# Mutating a minibinder against a Peronosporaceae EF-hand protein

This site poses a problem of mixed chemistry: many carboxylates, which are costly to strip of water, lie close to aromatic and aliphatic side chains, and a binder has to accommodate both. The target is an EF-hand domain-containing protein from Peronosporaceae, possibly just one domain of it. All structures and binding effects described here are computed, and none has been measured.

Target sequence: MAPKKSTKAQEDGISENEVRALLIGKDGNLTRDFEAVLTRLFISFLEQPTDKSLTLEKLKDFSKICNDGKPFSDEEIKEIQTYFQCDENKGLTLKGFKDMYHTQSSAEPMETWRDMKKLGCVSLSE

Starting binder sequence: DDEELYEEAERLVEEDREAFEELLEELAKRPVEALRRRDPARARRIRRRLAWRFGPRSRDLLLAYVKVMNRVLEEEEQ

Predicted starting complex, target first:
């Protein structure tokens, strides 16, 4: 039976443990549904549909939505490029984007929940 | 100095797990201090930066960070 809780994912009553279960599976990896959401988001922020990484400008556009209009700082961009996979043009790859969110969701699932609401992702189980 | 604490913690994670966890408790107080000053954006930035520094190193270290941070934040909510 599909989890009934997916219809409540946007409501203030959802617990941190419920959110964590939607994002990170028991094996410690991204859930299949969350991985699909991240892939759709990544593609939606590509400058060209055939690109394989997010440009710096598109990554800043993404962060503006999540951070109330304030893009990632230069220091935060350098940290992303240090810890997560980027290509030869310093663009964040799909793997890097998924790893960035795997790290954030494992450590701070409610911040990922906030990001998903800002980005218009209404339910991770859908 | 915050950067020196982060660098010391990174060094200790491989050399002395108990000392690493003690420093991690100190680092975990930084976002709590930002919340007490009603600066949630700064708290989010600090937590994100901590996770980025320790999460990619190993799953065990990421889990230890999560345990400490959750305890400190729960105490702030009391």
């Amino acid at each position: 039976m599909a989890p009934k809780k997916s219809t409540k994912a946007q409501e203030d009553g959802i617990s941190e443990n419920e959110v964590r279960a939607l994002l990170i599976g028991k094996d410690g990896n991204l859930t299949r549904d969350f991985e699909a959401v991240l892939t759709r988001l990544f593609i939606s922020f590509l400058e060209q549909p055939t690109d394989k990484s997010l440009t710096l400008e598109k990554l800043k556009d993404f962060s503006k939505i999540c951070n109330d209009g304030k893009p990632f700082s230069d220091e935060e961009i350098k940290e992303i490029q240090t810890y997560f996979q980027c290509d030869e043009n310093k663009g964040l790859t799909l793997k890097g984007f998924k790893d960035m969110y795997h790290t954030q969701s494992s450590a701070e699932p409610m911040e990922t929940w906030r990001d998903m609401k800002k980005l218009g992702c209404v339910s991770l189980s859908e | 100095d915050d950067e020196e604490l982060y660098e010391e913690a990174e060094r200790l994670v491989e050399e002395d797990r108990e000392a690493f966890e003690e420093l991690l408790e100190e680092l975990a107080k930084r976002p709590v201090e930002a919340l007490r000053r009603r600066d949630p954006a700064r708290a989010r930035r600090i937590r994100r930066r901590l996770a980025w520094r320790f999460g990619p190193r190993s799953r065990d270290l990421l889990l230890a960070y999560v345990k400490v941070m959750n305890r400190v934040l729960e105490e702030e909510e009391q």

The 78-residue minibinder meets the target mainly through its third and fourth helices. Every mutation is in the binder, and each mutant is compared with the baseline, the best design up to that point.

## A to V at position 51, R to Q at position 57, L to Q at position 62

Predicted affinity decreases. In the baseline, A51 grazes the target's T103 and A107, L62 rests against its S106, and R57 has no lasting contact. The mutant has no reliable modelled pose, so its contacts cannot explain the loss, and the starting design remains the baseline.

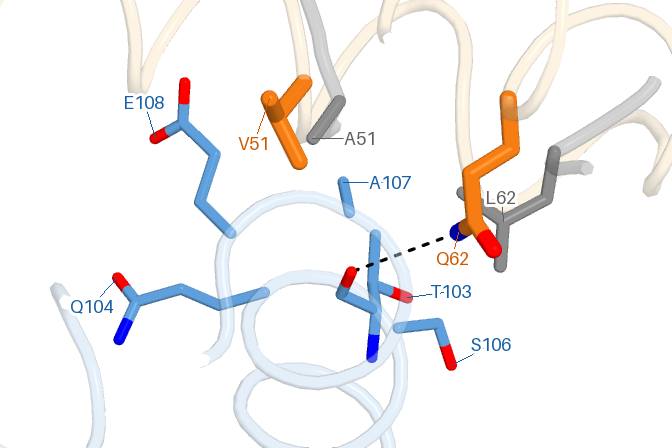
L to Q at position 62 and A to V at position 51 near target T103, S106 and A107, with old side chains gray, new ones orange and target residues blue. Dashes in these pictures mark polar contacts in a single prediction; the description keeps to bonds found in a majority of the models.

## R to Q at position 57, K to E at position 67, E to A at position 76

This mutant is predicted to bind more weakly and is set aside. None of the three original residues holds a steady contact with the target, and the new pose is uncertain, leaving the result unexplained.

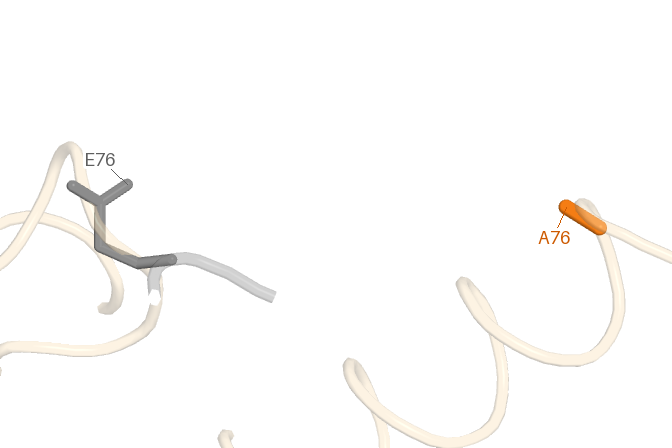
E to A at binder position 76, laid onto the baseline pose, with no target residue near enough to draw.

## R to L at position 48, R to D at position 59

Predicted affinity decreases sharply, and no dependable pose emerges. Baseline R48 forms a salt bridge with target E76, while R59 hydrogen-bonds to the target's H102 and G28 backbone. Trading two positive side chains for a hydrocarbon and an acid probably suits this acidic surface poorly. The baseline stands.

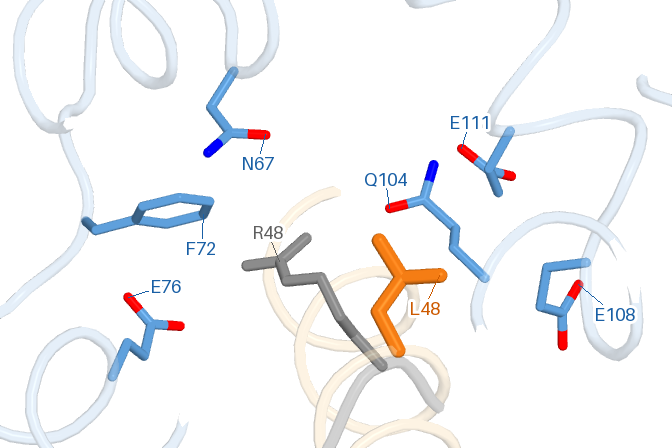
R to L at position 48 near target N67, F72 and E76.

## E to D at position 10, L to Y at position 62, N to Y at position 70

Weaker binding is predicted, so all three are dropped. Originally, E10 brushes target Y83, L62 touches target S106, and N70 has no steady partner. The tyrosines add bulk to the fourth helix, but without a trustworthy pose, crowding is only a guess.

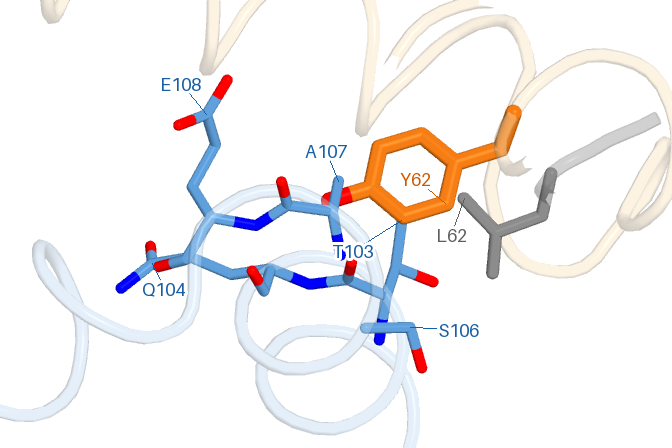
L to Y at position 62, laid onto the baseline pose, near target T103, S106 and A107.

## L to A at position 23, I to L at position 46, R to K at position 59

Predicted affinity is essentially unchanged, and the baseline stays. Positions 23 and 46 make no steady target contact before or after. K59 gives up the arginine's hydrogen bonds and only skims target D27, while binder R49 gains contact with target E75. Lysine preserves the positive charge, which may matter more here than those particular bonds.

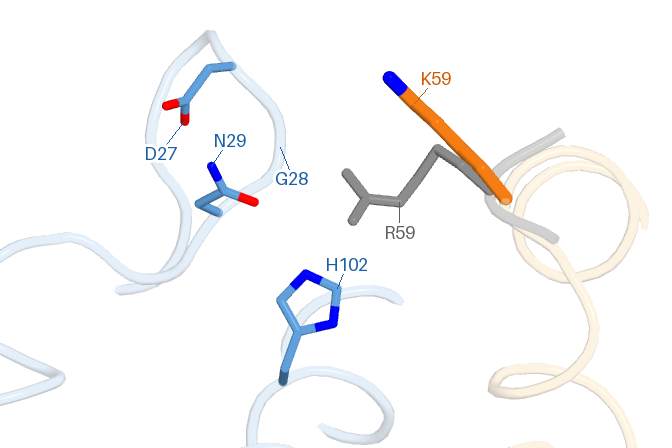
R to K at position 59 near target D27, G28 and H102.

## R to W at position 44, R to V at position 59

The pair is predicted to bind much more weakly and is discarded. Baseline R44 forms a salt bridge with target E111, although it also sits near the like charge of target R114. Tryptophan cannot make that bridge, and valine offers neither the charge nor the hydrogen bonds of R59. Either could matter, as the mutant cannot be placed with confidence.

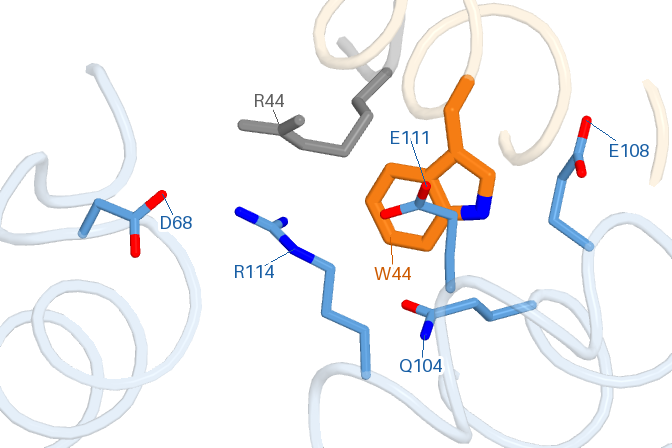
R to W at position 44 near target E108, E111 and R114.

## R to Q at position 47, R to M at position 59, N to T at position 70

A large decrease in predicted affinity leaves the baseline in place. R47 pairs with target E108, R59 bonds to target G28 and H102, and N70 has no regular contact. Glutamine and methionine retain much of arginine's length without its charge, again suggesting an electrostatic loss, though the mutant's pose is unresolved.

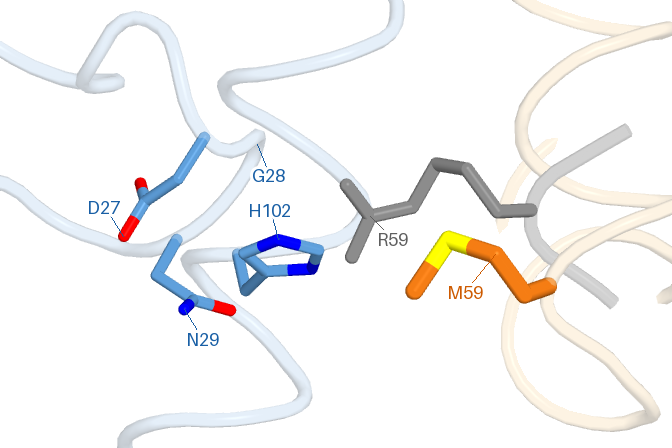
R to M at position 59 near target D27, G28 and H102.

## A to E at position 41, P to A at position 56

This mutant is predicted to bind more tightly and becomes the baseline. Where A41 had no steady partner, E41 forms a salt bridge with target K70. Position 56 shifts its contact from target F84 to Y83, and alanine restores a backbone NH that may help the helix. Either change could be responsible.

Elsewhere, binder R48 gains contact with target F72, R59 swaps its hydrogen bond to target G28 for one to S106, and L62 leaves target S106.

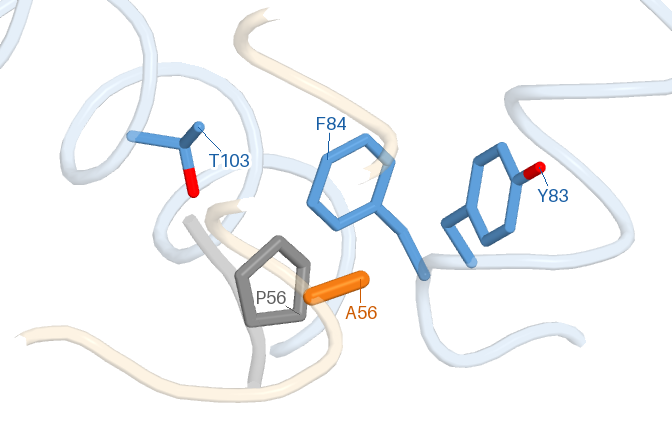
P to A at position 56 near target Y83, F84 and T103.

## R to S at position 44, L to N at position 62

Predicted affinity decreases steeply, and neither mutation is kept. Serine cannot reproduce the R44 salt bridge to target E111, and asparagine puts a polar amide where L62 now lies against target T103. Both are plausible costs, but there is no credible pose in which to examine them.

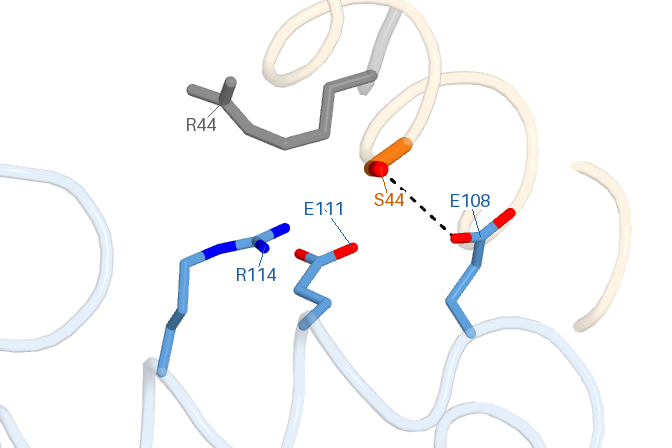
R to S at position 44 near target E108, E111 and R114.

## V to S at position 66

Predicted affinity increases with this single mutation, which joins the baseline. V66 simply rests on target A107, whereas S66 keeps that contact and hydrogen-bonds to the A107 backbone. A small hydroxyl apparently satisfies a backbone group that valine can only cover. Binder R59 also recovers its bond to the target's G28 backbone.

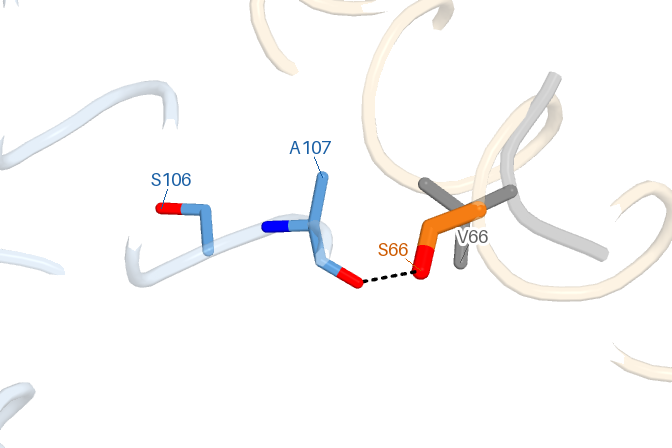
V to S at position 66 beside target S106 and A107.

## W to F at position 52, R to E at position 59, L to P at position 62

The mutant is predicted to bind far more weakly, in a different pose, and is not retained. W52 spans the target's E76, E79, I80, Y83, F84 and M100, while the smaller F52 reaches only E79, I80 and F84. E59 abandons the arginine's hydrogen bonds and lies against target K95. Position 62 moves from target T103 and A107 to D99, H102 and T103, and proline may distort its helix. Any of these could contribute.

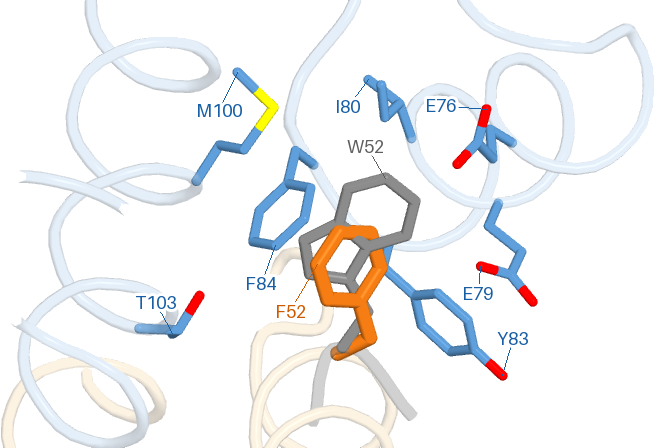
W to F at position 52 among target residues including I80, Y83, F84 and M100.

## R to F at position 47, W to R at position 52

Much weaker binding is predicted, with no convincing pose, and the baseline holds. Phenylalanine cannot replace the R47 salt bridge to target E108, and arginine brings a charge to the largely hydrophobic patch under W52. Each side chain seems mismatched to its surroundings.

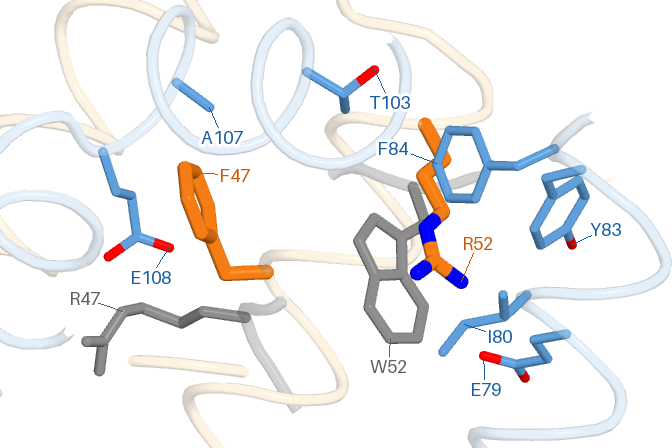
W to R at position 52 and R to F at position 47, laid onto the baseline pose, near target I80, Y83, F84 and E108.

## E to P at position 41, W to N at position 52

Predicted affinity decreases greatly, so both are left behind. P41 loses the salt bridge to target K70, and N52 makes only glancing contact with target E79, Y83 and T103. The pose shifts, separating binder R48 from target F72 and binder R49 from target E76, and breaking the bond from R59 to target G28. All three replacements of W52 accompany large predicted losses, suggesting that its broad ring anchors the interface, although none is tested alone.

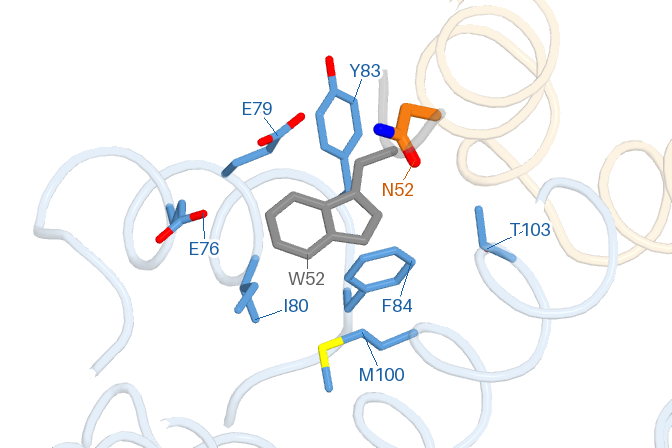
W to N at position 52 near target E79, Y83, F84 and T103.

## A to V at position 51, K to E at position 67

Together these are predicted to bind more tightly, and both enter the baseline. V51 sits firmly against the target's T103, A107 and E108, probably filling space that alanine leaves open. Position 67 has no steady contact either way. Binder R44 gains packing against target R114, while R47 loses its packing against target E108.

Both mutations appeared earlier in mutants with weaker predicted binding, so their companions or the background evidently matter.

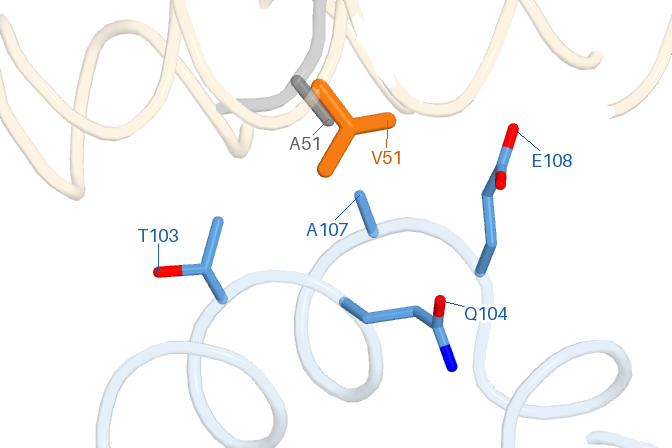
A to V at position 51 near target T103, A107 and E108.

## S to V at position 66

Restoring valine decreases predicted affinity, so serine stays. V66 still touches target A107 but cannot hydrogen-bond to its backbone, and binder R59 loses its bond to target H102. The predictions thus favor serine in two different backgrounds.

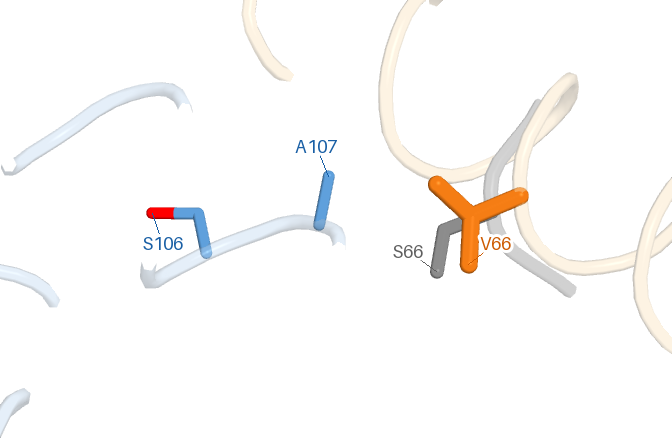
S to V at position 66 beside target S106 and A107.

## L to Q at position 62, A to L at position 64

This mutant is predicted to bind more weakly and is not adopted. Q62 keeps contact with target T103 and gains a hydrogen bond to S106, but loses leucine's contact with A107. Position 64 has no steady partner in either form.

Binder E10, R47 and A56 gain interactions with target Y83, E108 and F84 respectively, while W52 leaves target E79 and R59 loses its bond to target H102. The new interactions apparently fail to offset the losses.

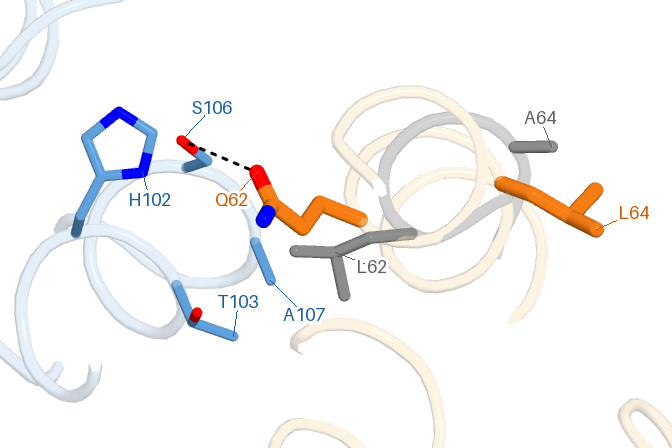
L to Q at position 62 and A to L at position 64, with target H102, T103, S106 and A107.

## R to G at position 38, R to Q at position 57, E to R at position 77

Predicted affinity increases, and all three are carried forward. Loop position 38 and helix position 57 make no steady target contact before or after, and R77 loses the faint contact of E77 with target K5. Binder R53 loses a salt bridge to target E79, and R59 no longer packs against target G28. These contacts do not account for the gain.

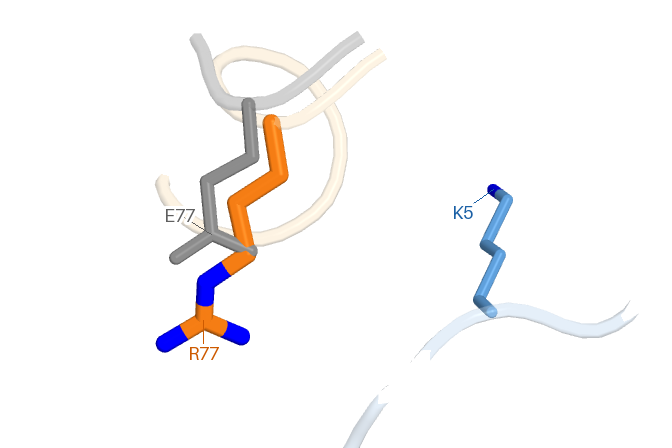
E to R at position 77 near target K5.

## R to K at position 53

Lysine here is predicted to bind more weakly, so arginine is kept. Both residues lie against target Y83, and binder R59 regains packing against target G28, so the contacts offer no clear explanation. Arginine's flat guanidinium group may suit the aromatic ring better than lysine's amine does.

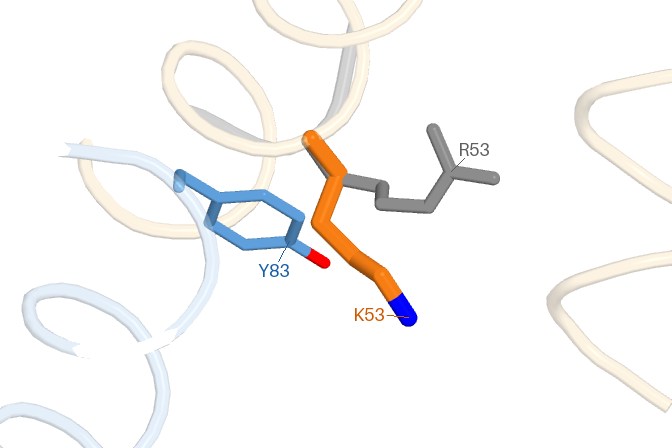
R to K at position 53 beside target Y83.

## The final design and what the target wants

The best design carries E41, A56, S66, V51, E67, G38, Q57 and R77. It is predicted to bind far more tightly than the start, with a confidently modelled interface.

Final binder sequence: DDEELYEEAERLVEEDREAFEELLEELAKRPVEALRRGDPERARRIRRRLVWRFGAQSRDLLLAYSEVMNRVLEEERQ

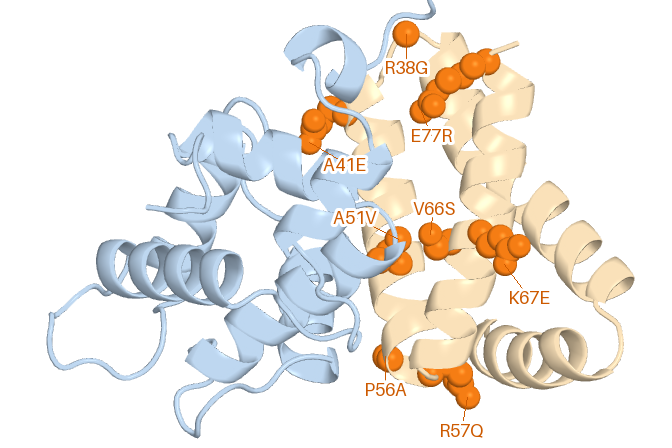
The final complex, with the target pale blue, the binder pale orange and side chains that differ from the start as orange spheres.

The predictions favor a large aromatic side chain surrounded by positive charge. Binder W52 covers the target's F72, I80, Y83, F84 and M100. Around it, R44 pairs with target E111 and D115, R47 with E108 and E111, R48 with E76, and R49 with E79. Binder R53 and A56 rest on target Y83, with arginine preferred over lysine at 53. Binder E41 supplies an opposite charge, finally pairing with target R114.

Along the target's stretch from H102 to E108, the predictions favor compact hydrophobic residues at binder positions 51 and 62, and serine at 66 to bond with the target's A107 backbone. Position 59 appears to need a positive charge: arginine bonds to target G28, H102 and S106, and lysine is tolerated in the one mutant that has it.

The predictions argue against shrinking or charging W52, replacing L62, and removing the charge at positions 44, 47, 48 or 59. Those warnings come from combined mutations, often with uncertain poses, so the single-mutation evidence for S66 and R53 is the most direct.